A phenylalanine stands out from the helical face of the target, with aliphatic side chains on one flank and a glutamate and an asparagine on the other. The target was a putative growth arrest and DNA damage-inducible protein GADD45 alpha, isoform X1, from Aspidochirotida, and the binder was a 65-residue helical miniprotein. All structures and binding outcomes described here were computed, not measured.

Target sequence: MTLGEGDFPTRINAAYEYEAGDLLKEVILQAKGENRITCGVYQVASKLNMNPKAVLLCLYADDCVADDVLSMHFALIKAFCWENTVPLMKASNHDALYELLKDMRVVPRTSSKGEDHEDDFPIGESVAVTPEDTFCVLIEVPEHKSESEDELLHHHHNMAQCNPLPMARLAS

Starting binder sequence: MSIREIMRRIKKAKNYKEFSKLGLKLLLVYLKAEKNGEISEEELKEIIKALKEYLEIYEEIRRAR

Backbone model:
């Protein structure tokens, strides 16, 4: 293997996952400022269902897999992302992920009578994102990817060669 | 769309992409029902059973590739 440095080891190590975590933090902060982040399993699944091609990256917090129901949520989202070529990444350290996102505001929406159509309507003032909302996060593609976004997807691609569900480790 | 209709389509799905999309629709039905609080415990059990059946079928299809 021809290596520039540690980018292409024969196996992925924790330092590579923390490097991906540093890139992920930068990408999240940029996407947050550009209003490209969706939080919550329902909202993420809805966006995936409507337009998977508009998704840069889908994330879920690794810390919550002990619950049987949450495990099923992730299994369904994982299957969809794999079959539809949506990059999917685990995020280690949910507390750190929440800290990056906790200042976001979301407008509550109601699901109307149309089951398969987008009938959600805003129903009040914006509210703070909850910790539960940050177990599943979706980042939409920008008009033009930044260098950090290109590099994060490069790290994802490399990790996916060894592990179908790559990990990004967020430092506190 | 009802859970019965989704499960019927899942069993007749002709390709992996259609199958995965139906699984995501099943998840959305579950989440909507739980969010609205308009579902009995018995209905919730039926939805969870449907989710498990979907995952078993998906795993079998993945092994056959």
């Amino acid at each position: 293997m021809t290596l520039g440095e540690g980018d292409f080891p024969t196996r992925i190590n924790a330092a590579y996952e923390y490097e991906a975590g540093d890139l992920l933090k930068e990408v999240i902060l940029q996407a947050k400022g550009e209003n490209r982040i969706t939080c919550g399993v329902y909202q993420v699944a809805s966006k995936l269902n409507m337009n998977p091609k508009a998704v840069l990256l889908c994330l879920y917090a690794d810390d919550c897999v002990a619950d049987d129901v949450l495990s099923m949520h992730f299994a369904l989202i994982k299957a969809f992302c794999w079959e539809n070529t949506v990059p999917l990444m685990k995020a280690s350290n949910h507390d750190a992920l929440y800290e990056l996102l906790k200042d976001m505001r979301v407008v509550p929406r109601t699901s109307s009578k149309g089951e398969d159509h987008e009938d959600d309507f805003p129903i009040g003032e914006s509210v703070a994102v909850t910790p539960e909302d940050t177990f599943c996060v979706l980042i939409e593609v920008p008009e033009h990817k930044s260098e950090s976004e290109d590099e994060l997807l490069h790290h994802h691609h490399n990790m996916a060669q060894c592990n179908p569900l790559p990990m990004a480790r967020l430092a506190s | 769309m009802s859970i019965r209709e989704i499960m019927r389509r899942i069993k007749k799905a002709k390709n992996y992409k259609e199958f995965s999309k139906l699984g995501l629709k099943l998840l959305l039905v579950y989440l909507k029902a739980e969010k609205n609080g308009e579902i009995s415990e018995e209905e919730l059990k039926e939805i969870i059973k449907a989710l498990k059946e979907y995952l078993e079928i998906y795993e079998e299809i993945r092994r056959a590739r």

In the starting model, the binder's second helix ran from that phenylalanine, target Phe80, past Ala45 to Tyr42, while its third helix covered target Met72, Leu76 and Ala79. Each step applied several edits to the reference, the best design so far, which was initially the starting binder.

In the computational screen, S20I, L24M, L28M and R65E were together predicted to weaken binding greatly. Binder Ile20 could not reproduce the serine's hydrogen bond to target Asn84, and Met28 lost touch with target Asn49. The charge reversal at binder position 65 removed a salt bridge to target Glu83, plausibly a costly change beside an acidic residue.

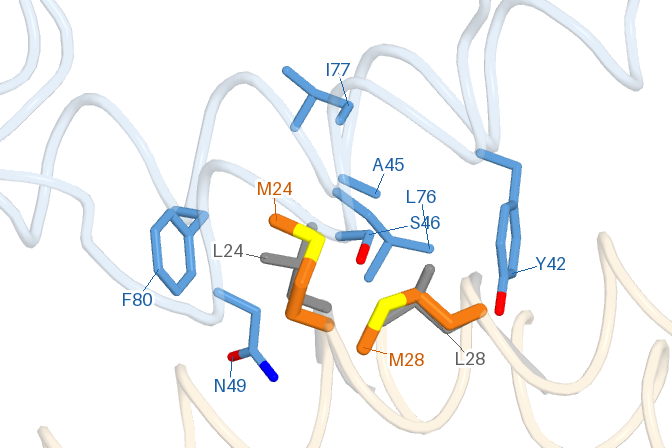
L24M and L28M near target Tyr42, Ala45 and Phe80, with old side chains gray, new ones orange and target residues blue. Throughout, dashed lines are the polar contacts of just the one model drawn; the text follows the consensus of the predictions, so the two can differ.

Against the reference, the K17H, S20L, K21Y and K32N variant was predicted to be by far the weaker binder. Binder Ser20 and Lys21 had both rested on target Phe80, and larger residues may have crowded it. The variant could not be placed reliably, however, so no contacts supported that explanation.

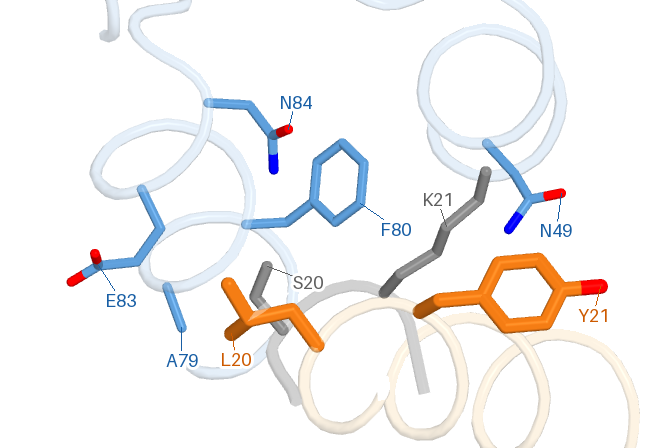
S20L and K21Y near target Phe80, Glu83 and Asn84.

Introducing L31N, L51W and L55F sharply decreased the predicted affinity. Binder Asn31 kept target Tyr42 but lost Val41. In the third helix, Trp51 reached only the leucine's former partners, target Met72 and Leu76, while Phe55 gave up Leu76. The larger rings had bought no new contacts.

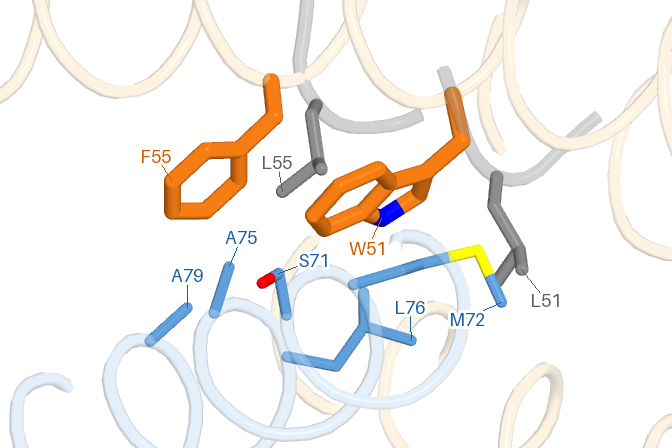
L55F and L51W beside target Met72, Ala75 and Leu76.

The binder bearing S20T, L27M and L51W was expected to hold the target less well than the reference. Yet each new side chain extended its reach on the target: Thr20 to Ala79, Met27 to Ala45, and Trp51 to Val69 and His73. The contacts did not explain the loss.

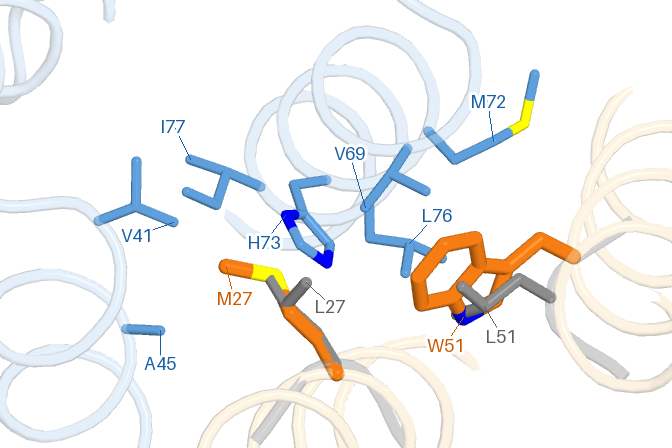
L27M and L51W among target Ala45, Met72, His73 and Leu76.

K25G, K35M, R62Q and R65K were evaluated next, and the modelled binding was weaker. Binder Met35 lay against target Tyr42 but gave up the lysine's hydrogen bond to the backbone of target Arg109. Binder Lys65 preserved the salt bridge to target Glu83. Glycine at position 25 may also have destabilized the binder's second helix.

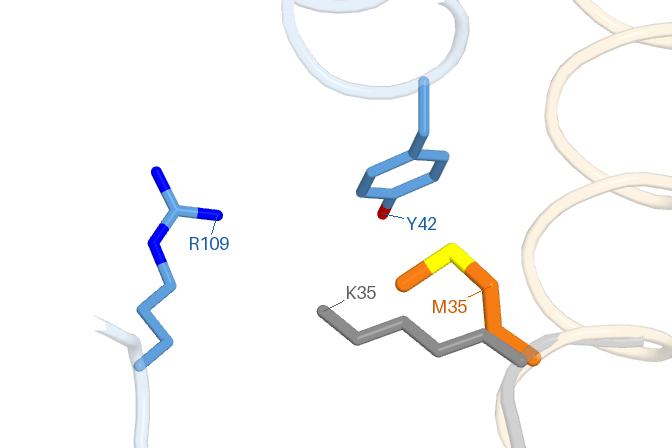
K35M near target Tyr42 and Arg109.

The combination K21E, G23D, L51Q and Y58N weakened predicted binding severely. Binder Glu21 no longer reached target Phe80, and Asn58 lost the tyrosine's packing and hydrogen bond with target Glu83. Binder Asp23 and Gln51 brought polar groups against target Leu76, where shedding water would probably be poorly repaid.

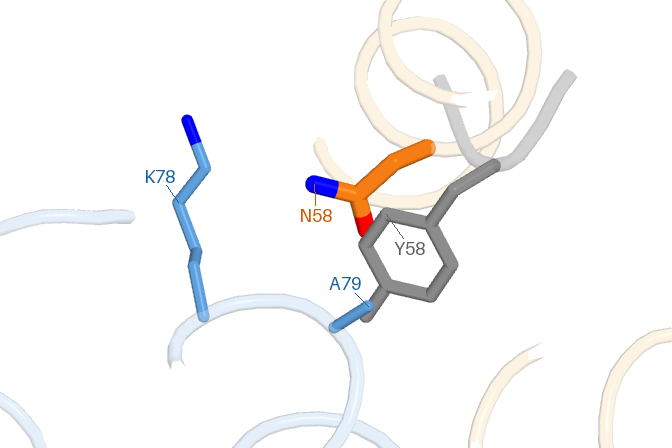
Y58N near target Lys78 and Ala79, with the old binder laid onto the new pose.

The screen predicted that I48L, L51W and L55F would weaken binding greatly. Binder Leu48 lost the isoleucine's contact with target Met72, and Phe55 again failed to reach target Leu76. Although binder Trp51 spread over target Val69 and His73, its bulk may have disturbed the seating of the third helix.

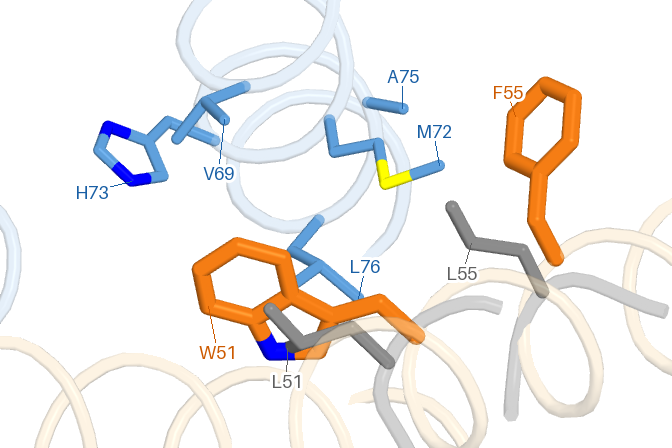
L51W and L55F against target Val69, Met72, His73, Ala75 and Leu76.

Relative to the reference, the K21V, G23Q, K25R and Y54F variant was probably the weaker binder. Binder Val21 retained target Phe80, and Arg25 formed a hydrogen bond to target Asn49. However, binder Gln23 now lay against target Leu76, Phe54 lost the tyrosine's contact with that residue, and Leu27 parted from target Ile77, suggesting a disturbed hydrophobic patch.

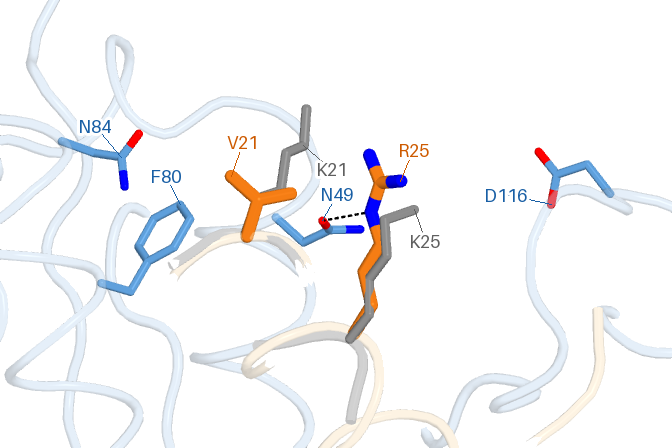
K21V and K25R near target Asn49 and Phe80.

Introducing Y16F, L31N and L51W caused a large fall in computed affinity. Binder Phe16 packed against target Glu83 as the tyrosine had, and Asn31 again lost target Val41. Binder Trp51 covered more of the target than leucine, but had so far appeared only in variants predicted to bind less well.

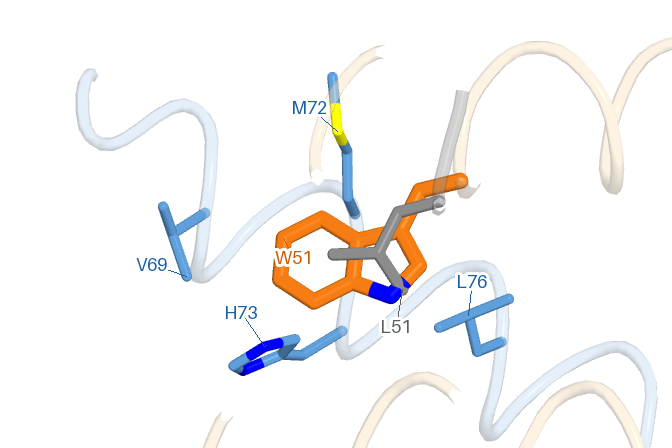
L51W beside target Val69, Met72, His73 and Leu76.

With K25Q, L31N and L51W, the binder was predicted to attach less firmly than the reference. Binder Gln25 only grazed target Asn49. Binder Asn31 formed a hydrogen bond to target Arg109, but Lys35 lost its own to that residue's backbone. Near the new tryptophan, binder Ile48 lost target Met72.

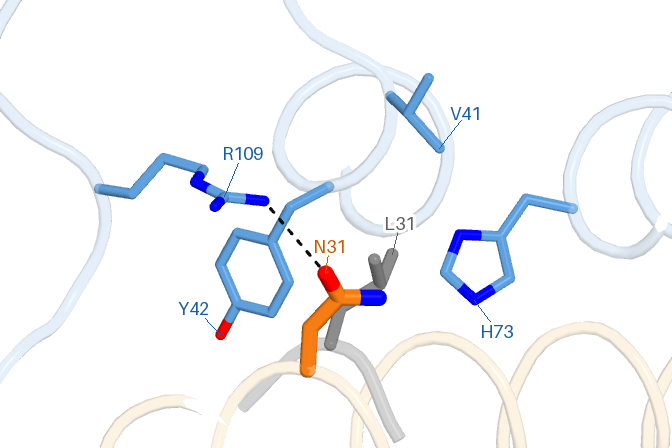
L31N among target Val41, Tyr42, His73 and Arg109.

When S20T, L51I and Y54L were evaluated, modelled binding was about as strong as that of the reference, which was retained. Binder Thr20 added target Ala79 but lacked the hydrogen bond to Asn84, and Leu54 only brushed target Leu76. Binder Ile51 kept target Met72 and Leu76, consistent with that position accepting an aliphatic residue of leucine's size.

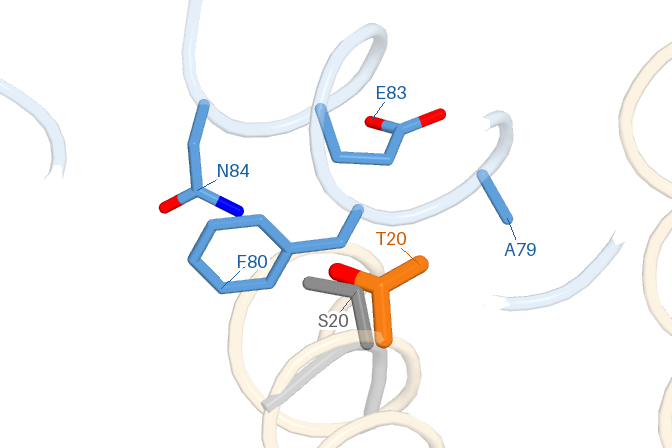
S20T beside target Ala79, Phe80, Glu83 and Asn84.

The set L24F, L27F, Y30F and L55V weakened binding in the prediction. Binder Phe24 reached target Leu76 and Ile77, and Phe27 kept the leucine's partners. However, binder Phe30 lost target Val69, the shorter Val55 lost target Leu76, and Ser20 parted from target Phe80 and Asn84. The new rings may have shifted the second helix.

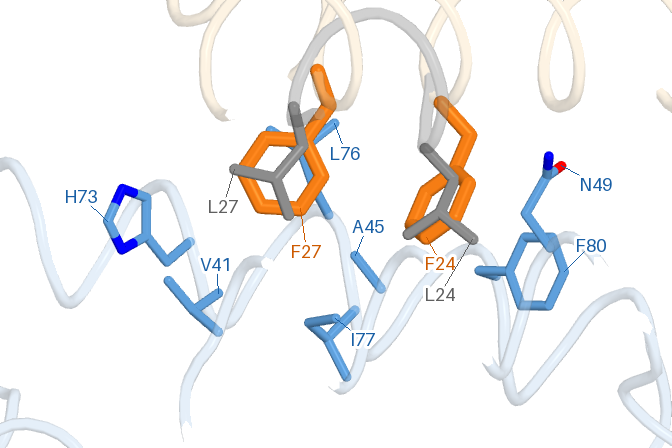
L24F and L27F near target Ala45, His73, Leu76, Ile77 and Phe80.

In the screen, I3V, K25Q and L27M were predicted to strengthen binding. Binder Gln25 formed a hydrogen bond to target Asn49, which the lysine had only grazed. Binder Met27 added target Ala45 while keeping His73, Leu76 and Ile77, a reach suited to its flexible, unbranched chain. Binder position 3 made no lasting target contact. No single edit could be credited, and all were carried forward in the new reference.

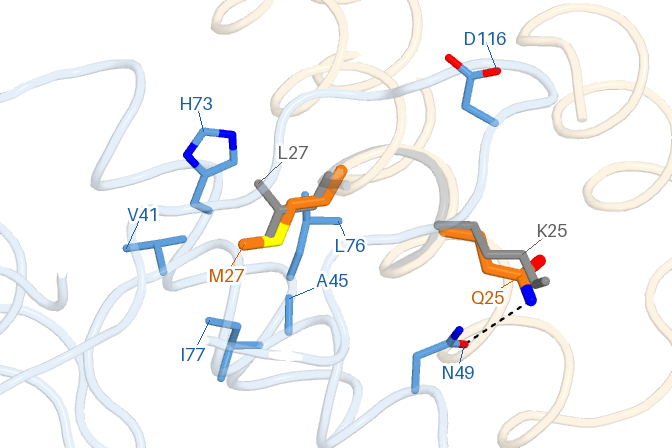
L27M and K25Q near target Ala45, Asn49, His73, Leu76 and Ile77.

Compared with this reference, the K17N, K21T and Q25N variant was likely to be the weaker binder. Binder Asn17 gained a hydrogen bond to target Asn84. However, Lys21 had lain across target Phe80 and bonded to the backbone of target Asn49, and threonine scarcely reached either. Binder Asn25 also lost its predecessor's hydrogen bond to Asn49, presumably by being too short.

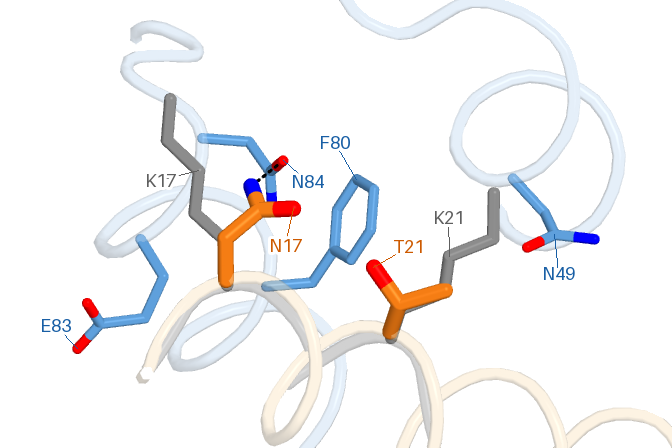
K21T and K17N near target Asn49, Phe80 and Asn84.

Introducing K21L, G23A and L24F left predicted affinity essentially unchanged, and the edits were not kept. Binder Leu21 exchanged target Asn49 and Phe80 for Glu83, while Ala23 and Phe24 both packed against target Leu76. These gains, with a new hydrogen bond from binder Tyr30 to target His73, may have offset the loss of packing by binder Tyr16 and Ser20.

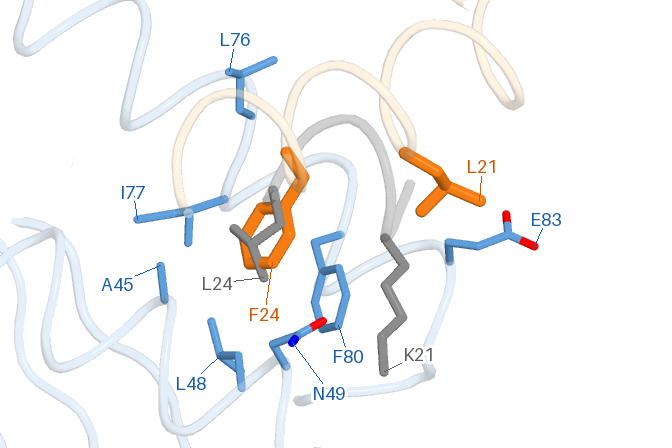
L24F and K21L near target Asn49, Leu76, Phe80 and Glu83.

The binder bearing G23F, M27F, L31V and Y58L was expected to bind far less well than the reference. No dependable complex emerged, so the cause remained uncertain. Phenylalanines at binder positions 23 and 27 may have crowded target Leu76, and leucine at position 58 could not supply the tyrosine's hydrogen bond to target Glu83.

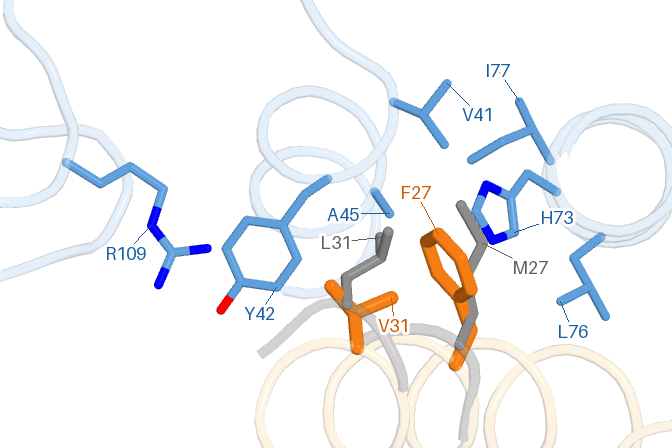
M27F and L31V near target Val41, Tyr42, His73 and Leu76.

On evaluation, S20V, L31K and N36R gave predicted binding similar to that of the reference, which stayed in place. Binder Val20 packed against target Ala79, Phe80 and Glu83 without bonding to Asn84. Binder Lys31 lost most of the leucine's packing, and Arg36 only skimmed target Glu115. Neither the hydrogen bond at position 20 nor a hydrophobic residue at 31 therefore appeared indispensable.

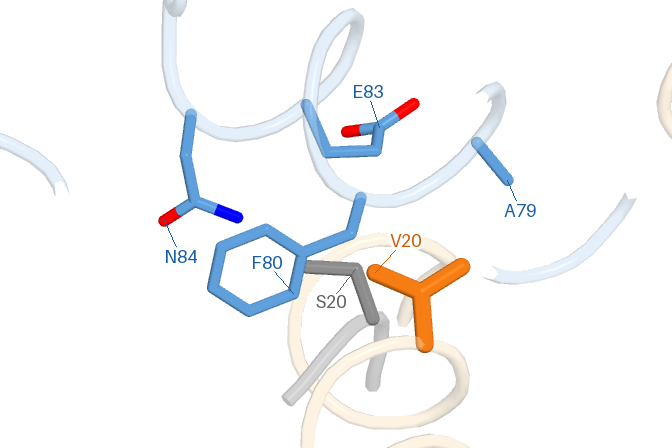
S20V beside target Ala79, Phe80, Glu83 and Asn84.

Together, Y16F, S20T, L24I and L31N strengthened predicted binding and were adopted. Binder Thr20 combined packing on target Ala79 with the hydrogen bond to Asn84. Binder Phe16 kept target Glu83, and Ile24 kept the leucine's partners except target Leu48. Binder Asn31 traded target Val41 and His73 for a hydrogen bond to Arg109, which also gained a salt bridge from binder Glu34. This polar network may have repaid the lost packing, although no edit was tested alone.

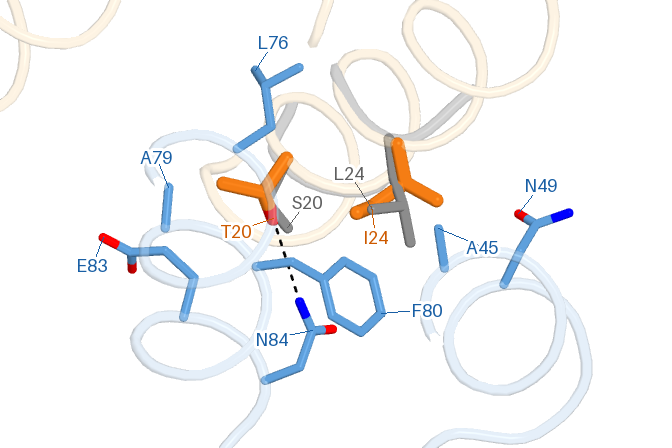
L24I and S20T near target Ala45, Ala79, Phe80 and Asn84.

That variant was the best design overall and was predicted, with a confidently modelled interface, to bind more strongly than the starting binder. It carried I3V, Y16F, S20T, L24I, K25Q, L27M and L31N.

Final binder sequence: MSVREIMRRIKKAKNFKEFTKLGIQLMLVYNKAEKNGEISEEELKEIIKALKEYLEIYEEIRRAR

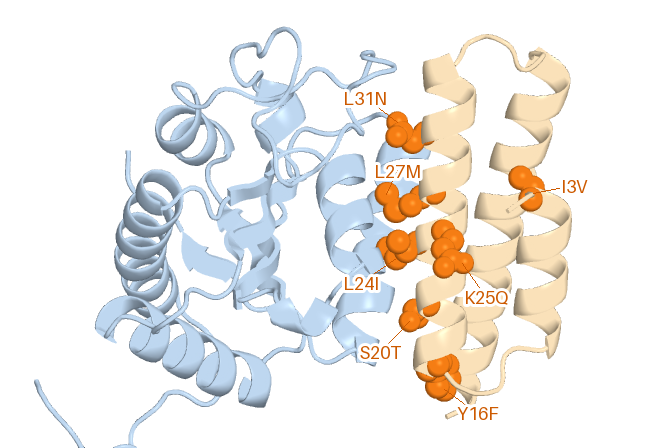
The final complex, with the target pale blue, the binder pale orange and side chains that differ from the start shown as orange spheres.

Overall, the predictions favored a hydrophobic center of moderately sized side chains. Binder Ile24 and Met27 covered target Ala45 and Ile77, reaching Phe80 and Leu76 respectively, with Leu28 alongside on Ala45. Leucine or isoleucine at binder position 51 and leucine at 55 suited the surface around target Met72 and Leu76. Compact residues suited binder position 20, where threonine offered both packing and a hydrogen bond.

Around this center, the predictions favored polar partners with sufficient reach: binder Lys21 and Gln25 for target Asn49, Tyr58 and Arg65 for target Glu83, and Asn31, Glu34 and Lys35 for target Arg109.

They disfavored tryptophan at binder position 51, phenylalanine at 27 or 55, anything larger than alanine at 23, replacement of Tyr58, and an acid at 65, although these changes were only ever seen in combination. Trp51 was the clearest warning. Every variant containing it was predicted to bind less well, even when it touched more of the target, and several of its companion edits succeeded in other combinations without it.